# Side-chain replacements in a minibinder for RecO

The target is the DNA repair protein RecO from Eubacteriaceae.

Target sequence: MQLFKTSGIVIRQVNFGESNKIVTVLTRDKGKIQAVARGARKTKNSLMPATQLFCYSNFIFYQGKSMIYINQVELREAFYNLRVNLEKLTYASYLLELVNTITQENEKEEKIFLLLAHTLKHMAYSSDINDDLITLAFQIKLIAMSGYAPHLNDCVSCGNPLSEKIKMSAKMGGILCPQCFHFDTFAMGLNQEARKVLLFLLYQPLYKLIELTISKETIKKLLRVMNTYISICLEKPFHSLNFLKTIEGNQKMNNNY

Starting binder sequence: MTKEQKELLKFQEYLLQAFKNHRAGHRVLVKTDGKNAKMYRRYIRMINRHMKRLRGLMEETKQ

Here is the predicted structure of the unmutated complex.
């Protein structure tokens, strides 16, 4: 079959020649696809607006001999608020980097597609919810979908009930009790409030994030813990999150962030 | 430059190109979806401001 239809989100783009782009699309039902967007860098081309990063579109693809091409595109959601602000662009790019790292080409990843779509929507439109919290929820849900769900209910090493002092071990894949801290000297300390927040974020839908009462300090600690967890599980650092820390460290911003 | 500085600069360049692409897309939309042209022009102004911020941060990274 030469033509096929699917919806998808553009998660990467690179220039290709003078007027073309190669885009990576996370599709709802056809896996991750790389496709040529012919003329998408020309100002009169109808593909240009709908082949940008973050665009959620309906695609008609054409399977050529060696490459896939975008035949038609109909924009469903542009997420304009993610495109115009450096912080938002950086946060959203981090989500895309995680998804691109975890997903394999042509493997069906509908649950990951839906998580990304819902997360981008909340990040773009839910001004009442801290972007760090949205990102943290995405981190734990995504890594769990990938087979690396952290063990949070008891000690991952010995199975004993958890005390007030606990640590998250990426090496062991879960929470350690004090008797087992020696198994991972790089494990990061948590308290029971933080553990309960991780459990909430793992199991509750994104629209319930507004129900959390949690300090900015706890959110930032959990972001560091989860970034370390993910980097070890995936054996890769994430440049986008490192840049976000640089933006925060180099800029004085009001408390609204 | 260190390896870390080079990787950060690569990511900053990727973001700058993303801003350029988004701005070009909004410029097309000003012409083709004129009923929302005021909104697209506002987005272009916001993108220009944040591109200036990013270019400044890129110069800091090169140092």
């Amino acid at each position: 079959m030469q033509l096929f239809k699917t919806s998808g989100i553009v998660i990467r783009q690179v220039n290709f020649g003078e007027s073309n782009k190669i885009v990576t699309v996370l599709t709802r039902d056809k896996g991750k696809i790389q496709a040529v967007a012919r003329g998408a860098r020309k100002t009169k081309n109808s593909l240009m607006p709908a082949t940008q990063l973050f665009c959620y579109s309906n695609f008609i693809f054409y399977q050529g001999k060696s490459m896939i091409y975008i035949n038609q595109v109909e924009l469903r959601e542009a997420f304009y608020n993610l495109r115009v602000n450096l912080e938002k662009l950086t946060y959203a790019s981090y989500l895309l980097e995680l998804v691109n790292t975890i997903t394999q080409e042509n493997e069906k990843e509908e649950k990951i597609f839906l998580l990304l779509a819902h997360t981008l929507k909340h990040m773009a439109y839910s001004s009442d919810i801290n972007d760090d919290l949205i990102t943290l929820a995405f981190q734990i849900k995504l890594i769990a979908m990938s087979g690396y769900a952290p063990h949070l209910n008891d000690c991952v090493s010995c199975g004993n009930p958890l005390s007030e002092k606990i640590k998250m071990s990426a090496k062991m894949g879960g929470i350690l009790c004090p008797q087992c801290f020696h198994f991972d000297t790089f494990a990061m300390g948590l308290n029971q409030e933080a553990r309960k927040v991780l459990l909430f974020l793992l199991y509750q839908p994104l629209y319930k994030l507004i129900e959390l009462t949690i300090s900015k300090e706890t959110i930032k600690k959990l972001l560091r813990v989860m970034n370390t967890y993910i980097s070890i599980c995936l054996e890769k650092p994430f440049h986008s999150l490192n840049f976000l820390k640089t933006i925060e460290g180099n800029q004085k911003m009001n408390n609204n962030y | 430059m260190t390896k870390e500085q080079k990787e950060l600069l690569k990511f900053q360049e990727y973001l700058l190109q993303a801003f350029k692409n988004h701005r070009a897309g909004h410029r097309v939309l000003v012409k083709t979806d004129g009923k929302n042209a005021k909104m697209y022009r506002r987005y272009i102004r916001m993108i220009n401001r944040h591109m200036k911020r990013l270019r400044g941060l890129m110069e800091e990274t090169k140092q």

All structures and outcomes described here are computed predictions, so real binding may differ.

## Candidate 1: V28L

V28L leaves predicted binding about the same, and the parent sequence keeps valine. In the binder's first helix, V28 rests against target T43 and P49. The longer leucine also reaches target M48, while binder H50 loses contact with target V84. An added hydrophobic contact need not bring a net gain.

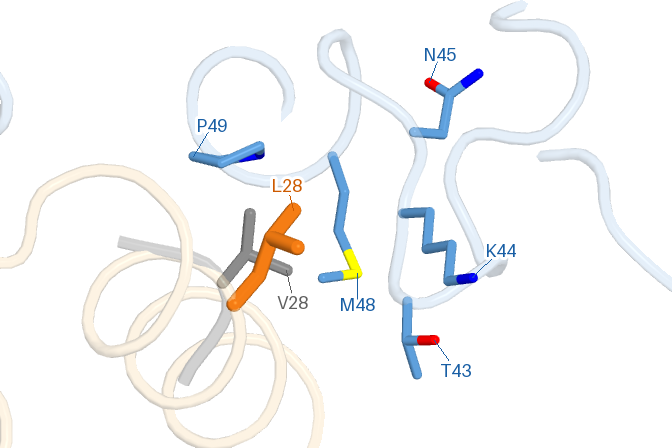
V28L, with the old side chain in gray, the new one in orange, and target T43, K44, N45, M48 and P49 in blue. In every panel, a dashed line is a polar contact in that particular model; a bond that most other predictions lack is treated as absent in the text.

## Candidate 2: F19D/Y43V

F19D/Y43V is predicted to destabilize the complex severely and is dropped. In the parent sequence, F19 lies against target V84, N85, L86 and L89, while Y43, in the second helix, covers target Y80 and V84. The candidate cannot be placed reliably, so its contacts are unknown. Burying a charge among nonpolar groups and shrinking an aromatic side chain could both be costly.

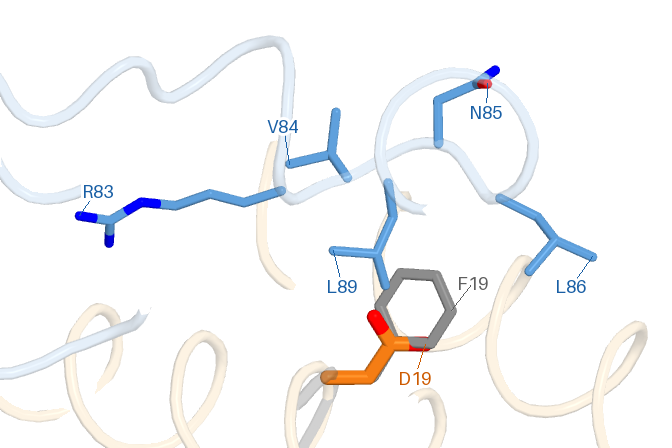
F19D laid onto the parent's pose, with target R83, V84, N85, L86 and L89.

## Candidate 3: H22V

With H22V, the binder is predicted to bind worse, so histidine stays. From the first helix, H22 meets target Q52, L53 and R83. Valine keeps R83 and hydrogen-bonds through its backbone to Q52, but loses L53. Binder V28, Y40 and H50 also lose contacts, suggesting that this small nonpolar residue lets the wider interface loosen.

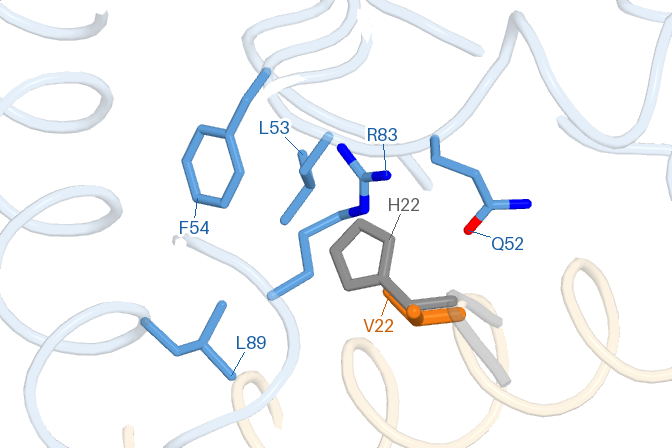
H22V beside target Q52, L53, F54, R83 and L89.

## Candidate 4: F19L

F19L is predicted to bind far worse and is set aside. Phenylalanine spans target V84, N85, L86 and L89, whereas leucine reaches only L89. Binder H50 shifts its hydrogen bond from the backbone of target L86 to that of V84, and new hydrogen bonds from binder H22 and R53 do not compensate. Since leucine is also hydrophobic, the ring's size and shape probably matter.

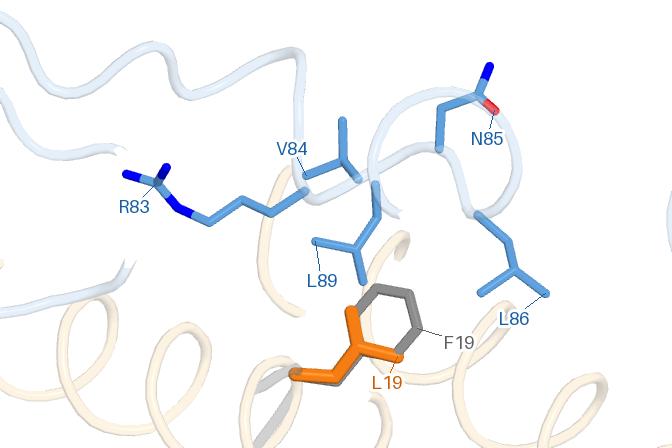
F19L with target R83, V84, N85, L86 and L89.

## Candidate 5: Q17N/I47Y

A large destabilization is predicted for Q17N/I47Y, and neither replacement is kept. Binder Q17, in the first helix, only grazes target N15, while binder I47, in the second, sits against target V84. No dependable binding arrangement emerges for the candidate. Tyrosine may be too bulky beside V84, although its effect cannot be separated from that of Q17N.

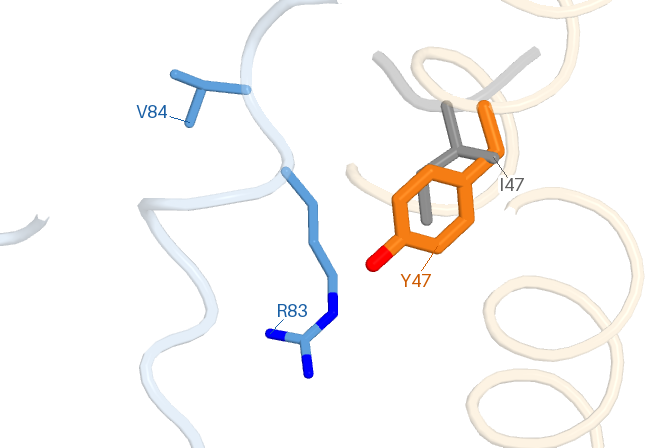
I47Y near target R83 and V84.

## Candidate 6: M46S

M46S is predicted to stabilize the complex and enters the parent sequence. In the binder's second helix, methionine leans on target V84. Serine instead hydrogen-bonds to that residue's backbone, while binder H50 loses its V84 contact. Even a hydrophobic residue offers polar backbone atoms, and a small hydroxyl group appears well suited to use them here.

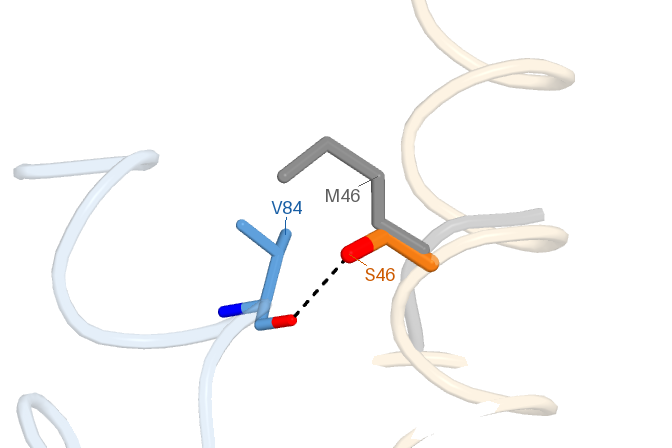
M46S next to target V84.

## Candidate 7: F11L/L57F

The F11L/L57F candidate is predicted to bind better, and both replacements carry forward alongside M46S. In the first helix, binder F11 contacts target T90, S93, S240 and F243; leucine gives up T90 and S93 and picks up H239. In the second, binder L57 touches target F243 and N250; phenylalanine adds L86, T246 and I247. Binder L15 also gains target T90.

The new ring's broad nonpolar coverage is a plausible explanation, but neither replacement is tested alone.

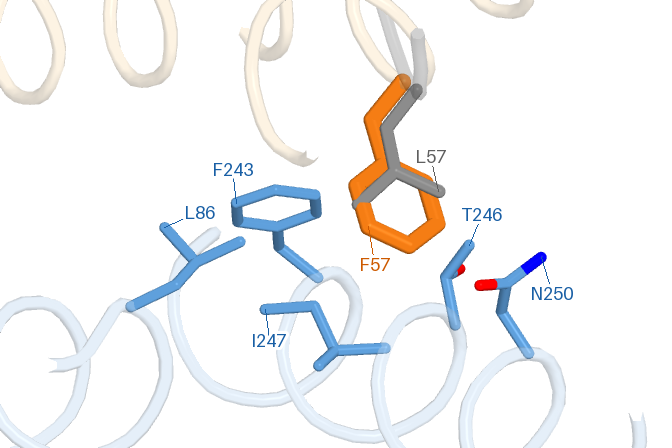
L57F among target L86, F243, T246, I247 and N250.

## Candidate 8: N21T/R53E

N21T/R53E is predicted to destabilize the complex greatly, so the parent sequence stands. Binder N21, in the first helix, hydrogen-bonds to target Q13 and, through its backbone, Q52. Binder R53, in the second, touches target L86, forms a salt bridge with E87 and hydrogen-bonds to Q251.

The candidate adopts a different pose, where T21 has no consistent partner and E53 meets target Y203. Lost hydrogen bonds and repulsion from target E87 could each contribute.

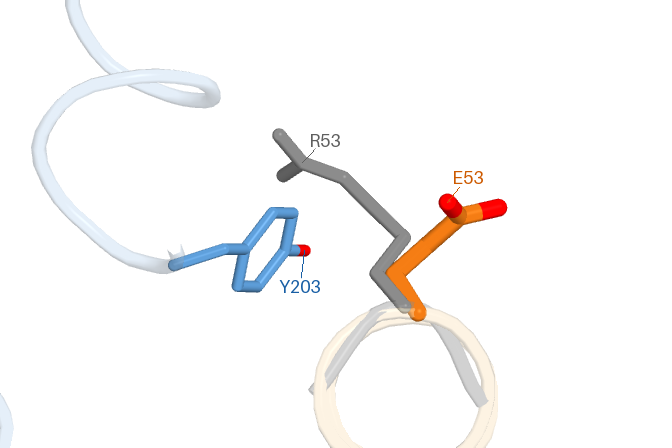
R53E near target Y203, with the parent binder laid onto the new pose.

## Candidate 9: L11T

Predicted binding is worse with L11T, which is discarded. Binder L11 fits against target H239, S240 and F243, but threonine retains only S240. The shorter, more polar side chain seems unable to cover the two target rings, and a new contact between binder V28 and target M48 does not offset the loss.

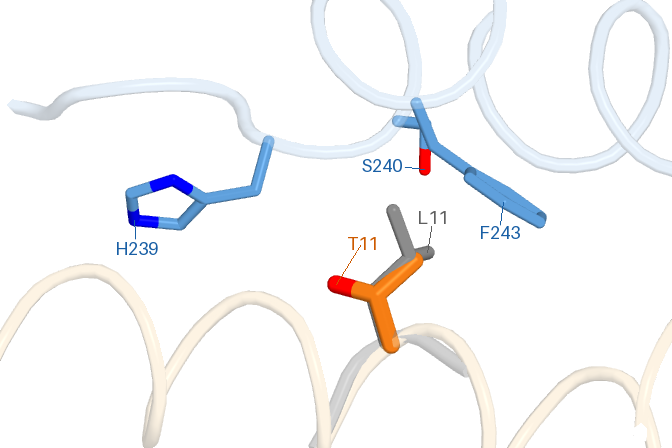
L11T facing target H239, S240 and F243.

## Candidate 10: H22P

H22P is predicted to destabilize the complex and is not retained. Binder H22 now contacts target Q52, L53, F54 and R83, while proline keeps only Q52 and R83. Binder N21 loses its backbone hydrogen bond to target Q52, and binder L29 parts from target P49. Proline lacks a backbone amide hydrogen and may distort the helix, compounding the lost side-chain contacts.

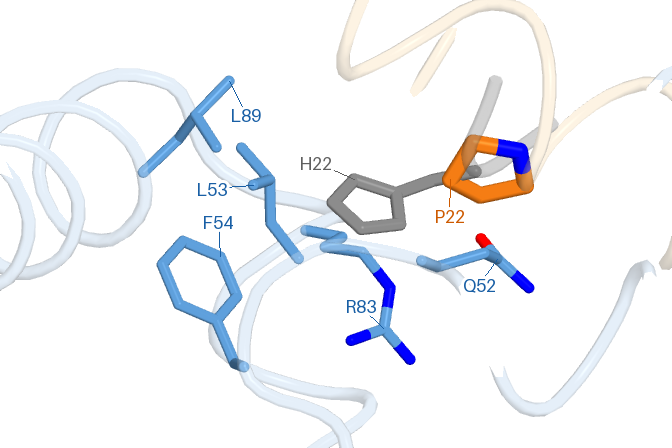
H22P with target Q52, L53, F54, R83 and L89.

## Candidate 11: H26F

With H26F, the binder is predicted to bind better, making this the new parent sequence. Histidine at this first-helix position only brushes target R83 and V84. Phenylalanine settles against both and reaches target Y80. Its larger, nonpolar ring probably better matches a surface formed by tyrosine, valine and the hydrocarbon portion of arginine.

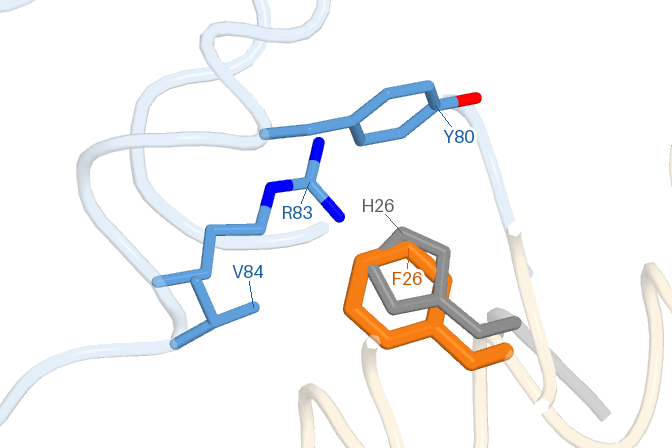
H26F beside target Y80, R83 and V84.

## Candidate 12: H22S

H22S makes little difference to predicted stability, and histidine remains. Serine gives up target L53 and F54 but still touches R83, hydrogen-bonds to the R83 backbone, and uses its own backbone to bond with target Q52. Contact with target R83 also passes from binder F26 to F19. The bond to R83, absent with valine and proline, may compensate for the missing ring.

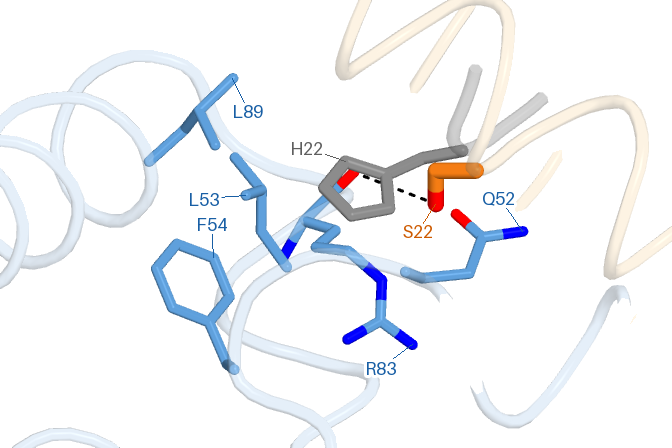
H22S near target Q52, L53, F54, R83 and L89.

## Candidate 13: Y43I

Y43I is predicted to bind worse, so tyrosine is kept. Binder Y43 bridges target Y80 and V84, whereas isoleucine reaches only V84. Binder F19, F26 and I47 all lose touch with V84 as well, suggesting that tyrosine helps organize this cluster. Binder M39 gains target Y80 and binder E7 hydrogen-bonds to target H239, without making up the difference.

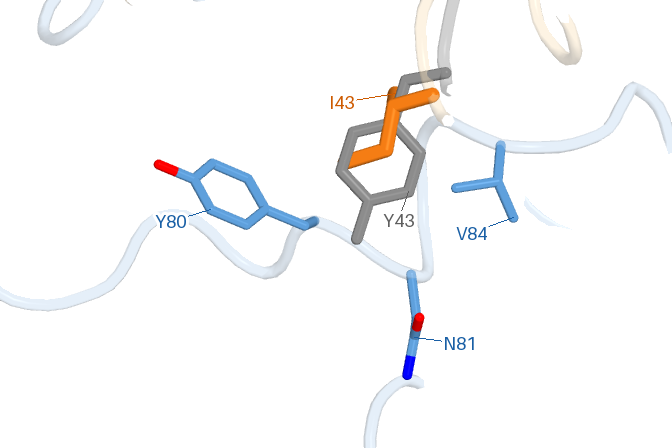
Y43I with target Y80, N81 and V84.

## Candidate 14: F26I

For F26I, the prediction is a strongly destabilized complex, and phenylalanine stays. Isoleucine holds target Y80 but loses R83 and V84. Farther away, binder L15, R53 and F57 lose target T90, L86 and T246, respectively, although binder E7, N21 and H22 gain hydrogen bonds. A short, branched side chain apparently cannot substitute for the flat ring, despite being hydrophobic.

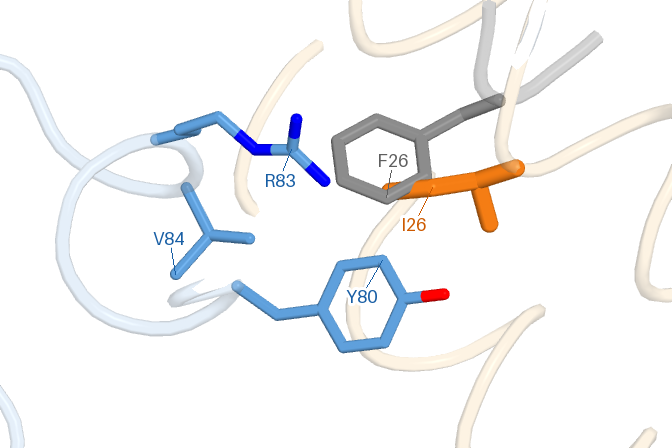
F26I facing target Y80, R83 and V84.

## Candidate 15: L8M

L8M is predicted to bind about as well as the parent sequence and is not adopted. Near the start of the first helix, binder L8 touches target F243. Methionine preserves that contact and adds target N242. Either side chain seems to cover F243 adequately, and touching a polar neighbor may offer little more.

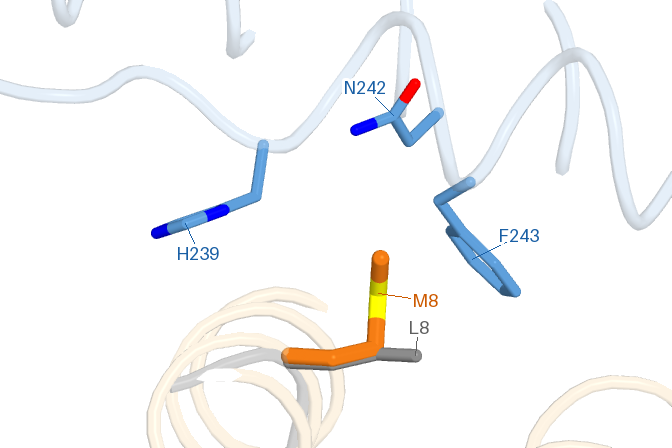
L8M beside target H239, N242 and F243.

## The final design: F11L/H26F/M46S/L57F

The best design overall is candidate 11, carrying F11L/H26F/M46S/L57F. It is predicted to bind far better than the starting sequence, with a confidently modelled interface.

Final binder sequence: MTKEQKELLKLQEYLLQAFKNHRAGFRVLVKTDGKNAKMYRRYIRSINRHMKRLRGFMEETKQ

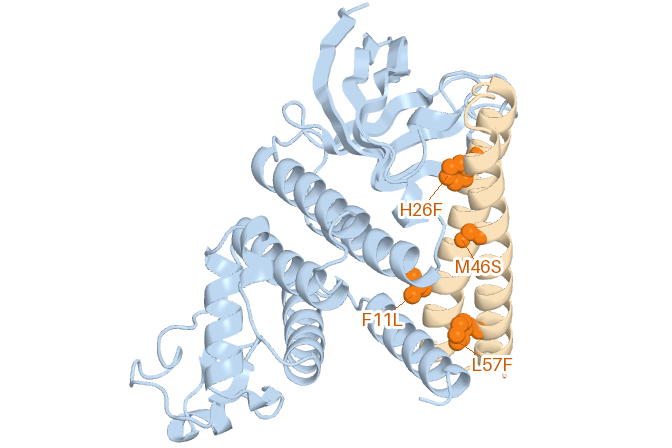
The final complex, with the target in pale blue, the binder in pale orange, and the side chains of F11L/H26F/M46S/L57F as orange spheres.

## What RecO wants from a binder

The predictions favor nonpolar coverage of two target regions. Along target Y80 to L89, they favor aromatic rings at binder positions 19, 26 and 43, where the aliphatic substitutes tried fare worse. Around target F243, they favor binder L11 and F57 as a pair, with leucine or methionine at position 8.

Polar contacts complete the modelled interface. Binder S46 and H50 hydrogen-bond to the target backbone at V84 and L86, binder R53 pairs with target E87, and binder N21 meets target Q13 and Q52. Binder position 22 accepts histidine or serine, and position 28 valine or leucine.

The predictions argue against valine or proline at binder position 22 and threonine at 11. They also strongly disfavor F19D/Y43V, Q17N/I47Y and N21T/R53E. Although tested only as pairs, these suggest avoiding buried charge at binder position 19, extra bulk at 47, and a negative charge facing target E87.